# Shaping a nanobody against a TNase-like protein

The target is a TNase-like domain-containing protein from Clostridium chromiireducens, possibly just one domain of it.

Target sequence: MYEDNNARSAVITNIVDGDTFEADVKLGYGVTVNLRFRIFGINTPEVFGPEKENGIISKEFVVEKFLNRTVTIVNKGLDSFRRNLADVYFDSNGVQASLGELLCTQGLAEHKSYK

Starting nanobody: QVQLQESGGGLVQAGGSLRLSCAASGRTFSIAVMGWFRQAPGKEREFVAAILWLEGRTYDADSVKGRFAISRDNAKNTVYLQMNSLKPEDTAVYYCAAKVGGYGLTTAESYNYWGQGTQVTVSS

Folding the sequences together gives this model.
């Protein structure tokens, strides 16, 4: 019996900022949809206002490393602003790694409790 | 804890070069970002350059882009600031800083540890 784990292969198609991206998500049966996601459990600087310079730094890191890249998205539901929340995983030298954790360890994001 | 020690400052003529060094010691495995800031008399502390410690990607302030280059030697826990084509307006105390968490590479308040500073003076 198949149990849906909410994990889907996706190709990142657009980076909005360091914690927000769009991806073509493979739903099965030949169906692909483009969705916007917020990375669960982290925060990056805003790409506008006083944080703009640092926000662009975080965004550009994700653009250079992840734009057009295949990742695994685990859907975590909607936040209070009705944005899709996701854990995002990628292959790093044969080992599954978390995009949210990568950003935090690089000093490009901070952990947050997110609902 | 992380301790930082700068060296390599001094007096140099305009158009000249200097290389600053910053040796890190203590719990260096926790460092996420190393950065250089500078402060001229009567001015606020200004971001100069930063390097992502693990990944190695660098960021430079617009005022020094193309003239200064940050680099690292992870085996020695040391970062460098190569300063070329120096101008009198580069005269300042240069501070090395280390960031262990959060974001804000260009924001001095986000850095957890600071060196004592090294004076760079550029004569015309």
């Amino acid at each position: 019996m198949y149990e849906d784990n909410n994990a889907r292969s996706a190709v990142i198609t657009n980076i909005v900022d360091g914690d927000t991206f769009e991806a073509d998500v493979k739903l099965g049966y030949g169906v692909t949809v483009n969705l916007r996601f917020r990375i669960f459990g982290i925060n990056t600087p805003e790409v506008f206002g006083p944080e703009k310079e640092n926000g662009i730094i975080s965004k550009e890191f994700v653009v250079e490393k992840f734009l057009n890249r295949t990742v695994t998205i685990v859907n975590k539901g909607l936040d209070s602003f009705r944005r899709n929340l996701a854990d995002v995983y990628f292959d790093s030298n044969g080992v599954q790694a978390s995009l949210g954790e990568l950003l935090c360890t690089q000093g490009l994001a901070e952990h947050k409790s997110y609902k | 804890q992380v301790q930082l020690q700068e060296s390599g400052g001094g007096l140099v003529q305009a158009g000249g070069s200097l290389r600053l060094s910053c040796a890190a010691s203590g719990r260096t495995f926790s460092i996420a970002v190393m950065g250089w800031f500078r402060q001229a008399p009567g001015k606020e502390r200004e971001f100069v350059a930063a390097i992502l410690w693990l990944e190695g990607r660098t960021y430079d302030a617009d005022s020094v882009k193309g003239r200064f280059a940050i680099s690292r030697d992870n085996a020695k826990n040391t970062v460098y600031l190569q300063m070329n084509s120096l101008k009198p307006e580069d005269t300042a105390v240069y501070y090395c800083a280390a960031k262990v968490g959060g974001y804000g590479l260009t924001t001095a308040e986000s850095y957890n540890y600071w060196g004592q500073g090294t004076q760079v003076t550029v004569s015309s």

Numbering runs sequentially along each chain, without an antibody scheme. All structures and binding outcomes here are computed, and none has been checked by experiment.

The site combines a helical surface, including target Glu51, Glu53, Asn54, Ile57, Phe61, Glu64 and Lys65, with loops at 43–45 and 107–110. The nanobody's CDR2 loop lies against Ile57 through Lys65, while CDR3 reaches Glu51 through Ile57 and both loops. Each mutant is built on and compared with the incumbent, the best design so far.

## 1. K99I

Q: True or false: K99I, in CDR3, strengthens predicted binding.

A: True, predicted binding improves, and this mutant becomes the incumbent. Binder Lys99 only grazes target Gly107, and the uncharged isoleucine makes no lasting contact. Binder Tyr103 and Leu105 even lose their packing on target Asn43 and Leu108, respectively, so the contacts do not explain the gain.

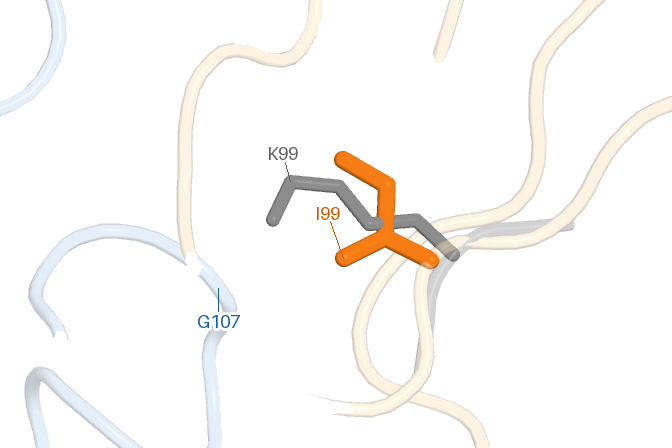
K99I near target Gly107, with the old side chain gray, the new one orange and target residues blue. These views use one predicted model apiece and draw its polar contacts as dashes; some don't hold up in repeat predictions, and the text doesn't count them.

## 2. R57H

Q: Is R57H, in CDR2, likely to strengthen binding?

A: No, it probably weakens it greatly, and the incumbent stays. Binder Arg57 forms a salt bridge with target Glu64. Histidine still packs there and offers a hydrogen bond, while binder Glu55 gains packing on target Gln106. Neither seems to compensate for losing arginine's long reach and positive charge.

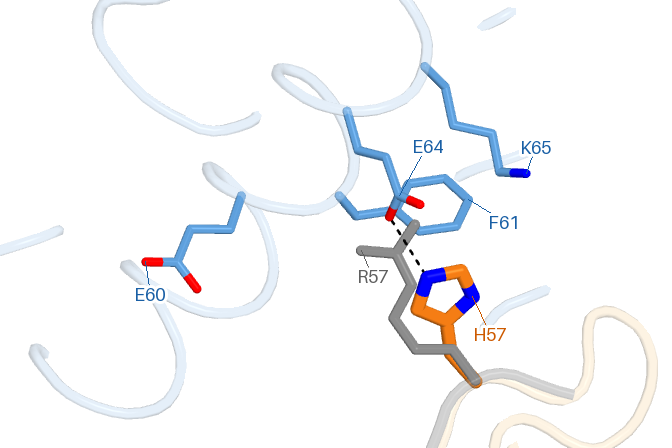
R57H with target Glu60, Phe61, Glu64 and Lys65.

## 3. F29D/Y103R

Q: Statement: F29D/Y103R, in CDR1 and CDR3, would impair predicted recognition of the target. True?

A: Not true; modelled recognition improves, and both substitutions are kept. Binder Tyr103 hydrogen-bonds to target Glu51, whereas arginine forms salt bridges with both Glu51 and Glu110. It gives up packing on target Thr44 but still lies against Pro45, Leu108, Ala109 and Glu110. A cation plausibly suits this acidic pair. Binder position 29 has no stable contact either way, though its share of the gain cannot be separated.

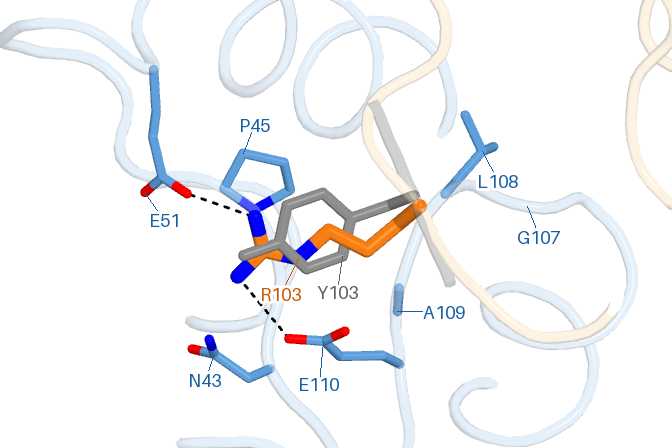
Y103R with target Pro45, Glu51, Leu108, Ala109 and Glu110.

## 4. Y59F/G102I

Q: True or false: Y59F/G102I, in CDR2 and CDR3, strengthens predicted binding.

A: False; predicted binding gets much weaker, and both are discarded. In the incumbent, binder Tyr59 rests on target Ile57, and binder Gly102 skims target residues 104 and 107–109. The mutant has no reliable docking arrangement. Isoleucine may crowd or stiffen CDR3, but the missing tyrosine hydroxyl could also matter.

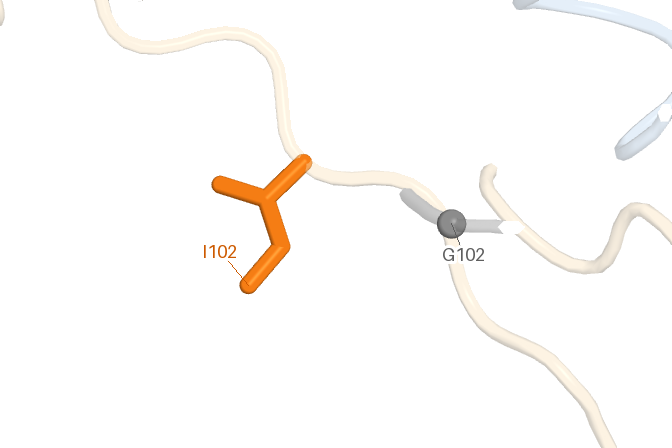
G102I overlaid on the incumbent's pose, with no target residue near enough to draw.

## 5. L52Y/R57L/Y59M/T106K

Q: Is L52Y/R57L/Y59M/T106K, spanning CDR2 and CDR3, likely to strengthen binding?

A: No, it probably weakens it severely, so the incumbent stands. The substitutions disturb binder Leu52 on target Phe61 and Leu108, binder Arg57 at target Glu64, binder Tyr59 on target Ile57, and binder Thr106 at target Glu53 and Asn54. No convincing complex emerges. Leucine cannot form the salt bridge, but no single substitution can be blamed.

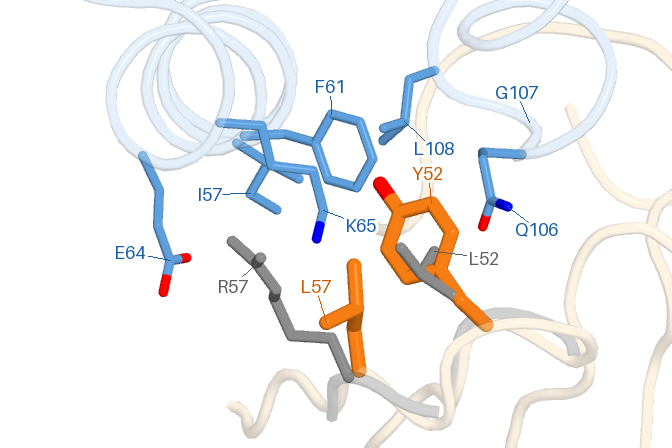
L52Y/R57L overlaid on the incumbent's pose, with target Phe61, Glu64, Lys65 and Leu108.

## 6. V33I

Q: Statement: V33I, in CDR1, would impair predicted recognition. True?

A: True, modelled recognition is impaired, and valine stays. Binder Val33 brushes target Gln106 and Gly107, while the larger isoleucine packs against Gly107. The contacts give no clear reason for the decline, but they show that added packing need not help.

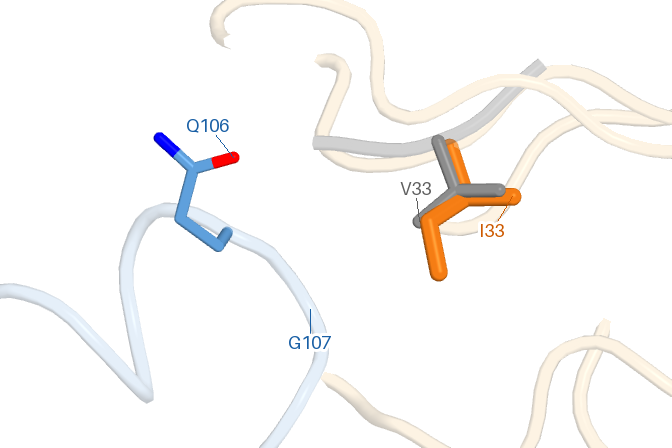
V33I with target Gln106 and Gly107.

## 7. R103F

Q: True or false: R103F, in CDR3, strengthens predicted binding.

A: False; predicted binding falls sharply, and arginine is retained. The binder's phenylalanine keeps the packing on target Pro45 and residues 108–110 and adds Thr44, but loses the salt bridges to Glu51 and Glu110. Unlike the original tyrosine, it cannot even hydrogen-bond to Glu51. Filling the space apparently falls short when these acids need a partner.

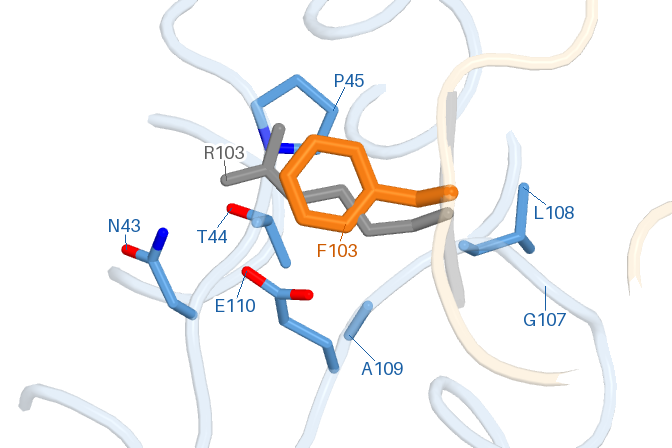
R103F with target Thr44, Pro45, Leu108, Ala109 and Glu110.

## 8. A32S

Q: Is A32S, in CDR1, likely to strengthen binding?

A: No, it is probably neutral, and the incumbent is unchanged. Binder Ala32 lightly touches target residues 105–107, and serine adds a hydrogen bond to the backbone of Thr105. That bond may merely repay the cost of taking the polar groups out of water.

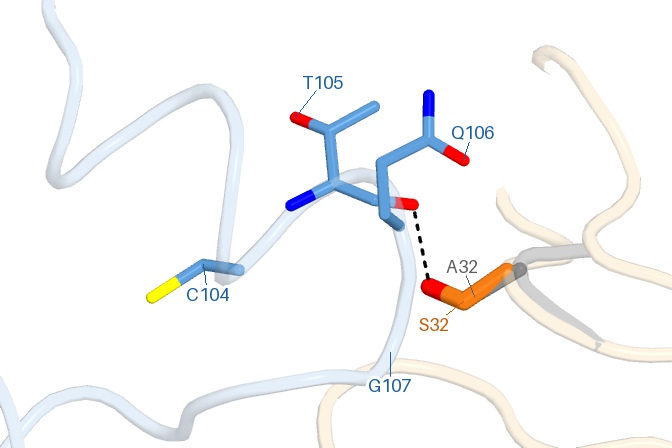
A32S with target Cys104, Thr105, Gln106 and Gly107.

## 9. A32S/R103Y/G104K/T106N

Q: Statement: A32S/R103Y/G104K/T106N, in CDR1 and CDR3, would impair predicted recognition. True?

A: True, modelled recognition is badly impaired, and none is kept. The mutant cannot be placed on the target with confidence. A32S is neutral alone, which points toward CDR3. There, binder position 103 loses its charge, a long lysine replaces Gly104 close to target Asn54 and Gly107, and binder Thr106, hydrogen-bonded to Asn54, is swapped out. Their separate effects are unknown.

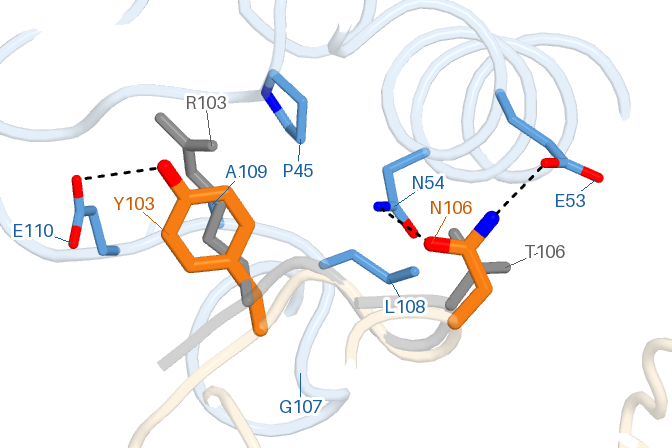
R103Y/T106N with target Pro45, Glu53, Asn54 and Glu110.

## 10. E55V/T106N

Q: True or false: E55V/T106N, in CDR2 and CDR3, strengthens predicted binding.

A: False; predicted binding is far weaker, with no dependable pose, and both are dropped. Binder Glu55 packs on target Phe61 and pairs with Lys65, a salt bridge valine cannot make. Asparagine may also fit target Glu53 and Asn54 less well than binder Thr106 does. Either change could be responsible.

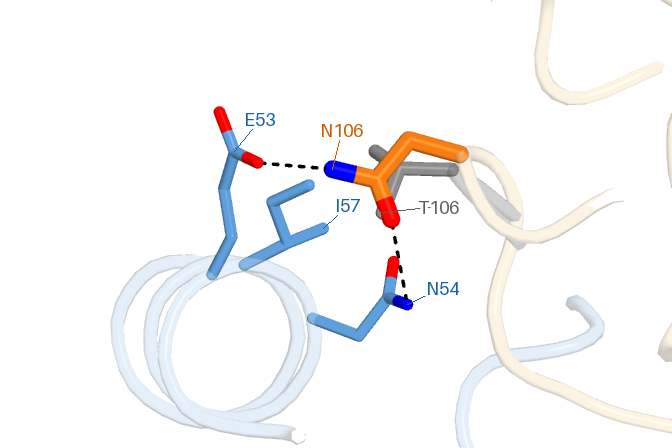
T106N with target Glu53, Asn54 and Ile57.

## 11. L52I/Y59S

Q: Is L52I/Y59S, in CDR2, likely to strengthen binding?

A: No, it probably weakens it markedly, and the incumbent remains. No well-defined complex is predicted. Isoleucine branches closer to the backbone than binder Leu52, which may spoil the fit against target Phe61 and Leu108. Serine lacks the ring that binder Tyr59 lays on target Ile57. Hydrophobic packing could suffer at either spot.

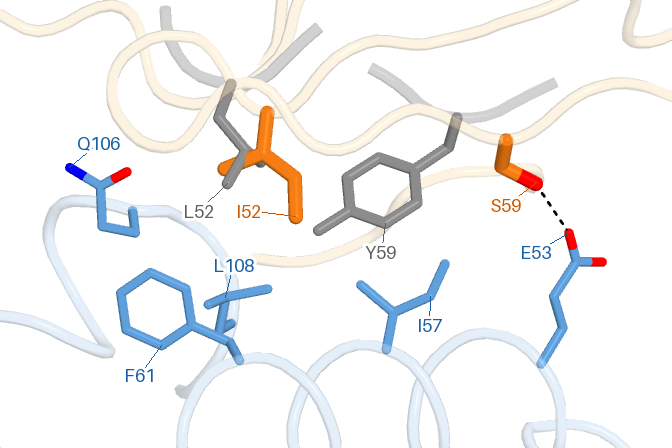
L52I/Y59S with target Ile57, Phe61 and Leu108.

## 12. R57F

Q: Statement: R57F, in CDR2, would impair predicted recognition. True?

A: True, modelled recognition is strongly impaired, so binder Arg57 stays. Phenylalanine keeps the packing on target Phe61 and removes a positive charge near target Lys65, but forfeits the Glu64 salt bridge. The nanobody shifts, and its Glu55 stops packing on Lys65. Together with R57H, this suggests that the salt bridge outweighs the nearby repulsion.

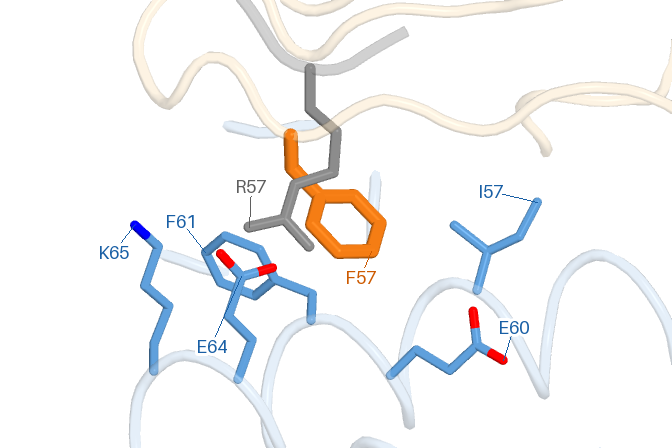
R57F with target Phe61, Glu64 and Lys65.

## 13. A32N/V33Y/R103T/T106M

Q: True or false: A32N/V33Y/R103T/T106M, in CDR1 and CDR3, strengthens predicted binding.

A: False; predicted binding drops steeply, and all are set aside. The mutant finds no credible position on the target. Binder residues 32 and 33 grow beside target Gln106 and Gly107, methionine replaces the hydroxyl-bearing side chain at target Asn54, and threonine cannot bridge target Glu51 and Glu110. Earlier single substitutions make binder positions 33 and 103 suspects, without settling the cause.

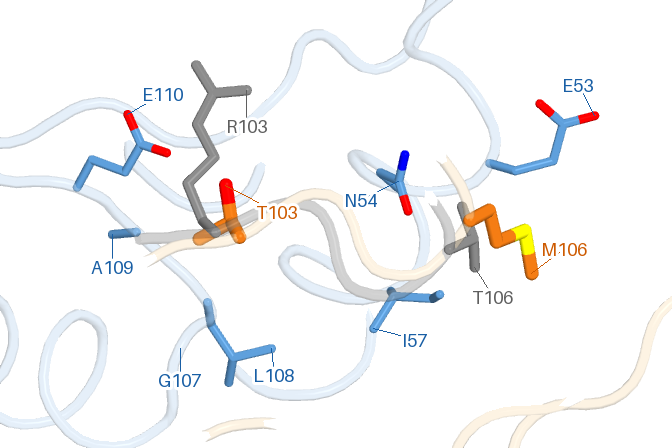
R103T/T106M with target Glu53, Asn54, Leu108 and Glu110.

## 14. E55D/I99L/G101R/T106L

Q: Is E55D/I99L/G101R/T106L, spanning CDR2 and CDR3, likely to strengthen binding?

A: Yes, likely, and this mutant becomes the incumbent. Binder Leu106 loses threonine's side-chain hydrogen bond to target Asn54, but keeps the backbone one and extends its packing from Glu53 and Asn54 to the nonpolar Ile57. Binder Asp55 preserves the salt bridge with target Lys65 and the contact with Phe61, though it no longer packs on Lys65.

Binder Leu99 just grazes target Gly107, binder Arg101 makes no persistent contact, and binder Arg103 gains packing on target Thr44. Added hydrophobic contact is a plausible explanation, but the credit belongs to the whole set.

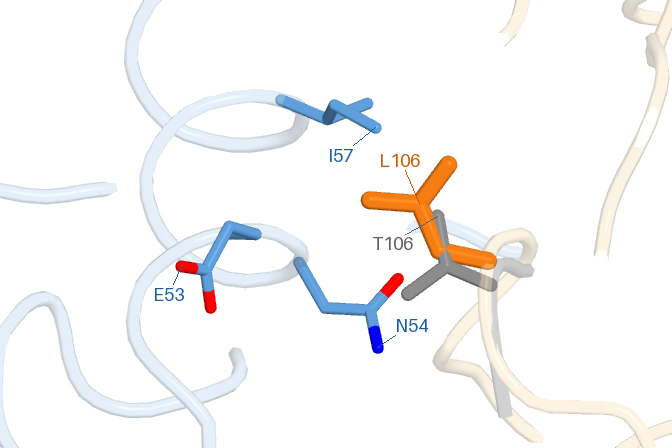
T106L with target Glu53, Asn54 and Ile57.

## 15. R57E/L106S

Q: Statement: R57E/L106S, in CDR2 and CDR3, would impair predicted recognition. True?

A: True, modelled recognition is heavily impaired, and neither is adopted. The predicted docking becomes uncertain. Glutamate at binder position 57 would face target Glu64 with a like charge, while serine is probably too small to cover target Ile57 as binder Leu106 does. Both may contribute.

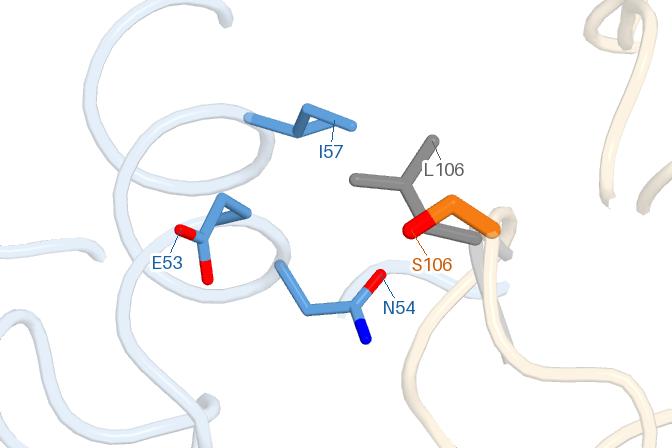
L106S overlaid on the incumbent's pose, with target Glu53, Asn54 and Ile57.

## 16. R103H/L105T

Q: True or false: R103H/L105T, in CDR3, strengthens predicted binding.

A: False; predicted binding is much weaker, no trustworthy pose remains, and the incumbent holds. Histidine, short and mostly neutral, is a poor stand-in for binder Arg103 between target Glu51 and Glu110. Binder Leu105 packs on target Ile57 and hydrogen-bonds to Asn54 through the backbone, and threonine offers less nonpolar surface. The two effects cannot be separated.

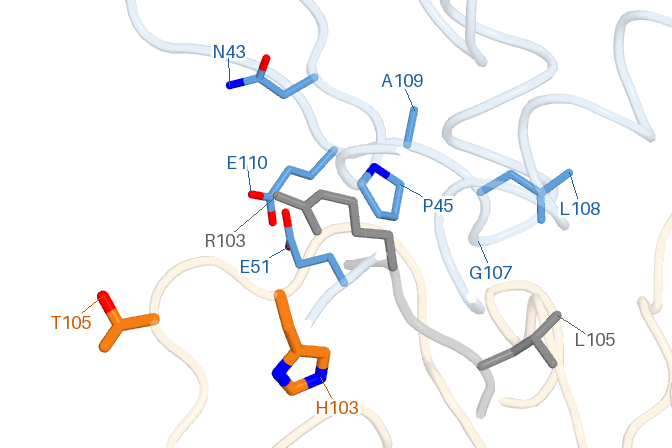
R103H/L105T overlaid on the incumbent's pose, with target Pro45, Glu51, Leu108 and Glu110.

## What this target wants from a binder

The best design is mutant 14, which carries F29D/E55D/K99L/G101R/Y103R/T106L relative to the start. Its modelled interface is confident, and its predicted binding is far better than the starting nanobody's.

Final nanobody: QVQLQESGGGLVQAGGSLRLSCAASGRTDSIAVMGWFRQAPGKEREFVAAILWLDGRTYDADSVKGRFAISRDNAKNTVYLQMNSLKPEDTAVYYCAALVRGRGLLTAESYNYWGQGTQVTVSS

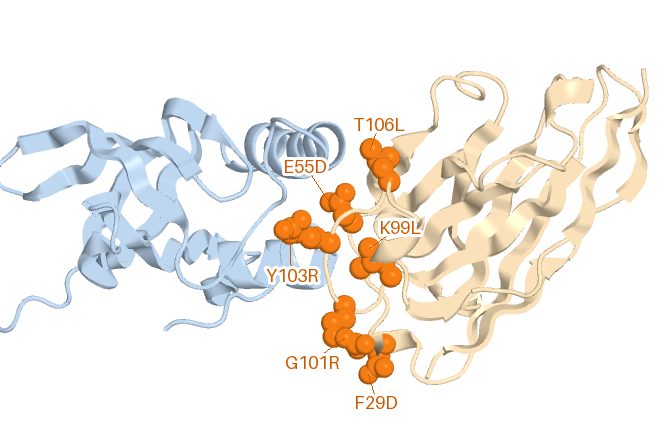
The final complex, with the target pale blue, the binder pale orange and side chains that differ from the start as orange spheres.

The predictions most clearly favor two binder arginines: Arg57 pairing with target Glu64, and Arg103 bridging target Glu51 and Glu110 while lying along the loops. An acid at binder position 55, either glutamate or aspartate, complements target Lys65.

Around these charges, the favored design places binder Leu52 on target Phe61 and Leu108, and binder Tyr59, Leu105 and Leu106 on target Ile57. Target Asn54 hydrogen-bonds with binder Thr107 and, through the backbone, with residues 105 and 106. Support for these choices is less direct, since they are changed only in combinations or, for Thr107, not at all.

The predictions disfavor trading either arginine for an uncharged ring, enlarging binder Val33, and keeping lysine rather than a nonpolar residue at binder position 99. More tentatively, they favor leaving binder Gly102 and Gly104 small and avoiding small polar replacements around target Ile57.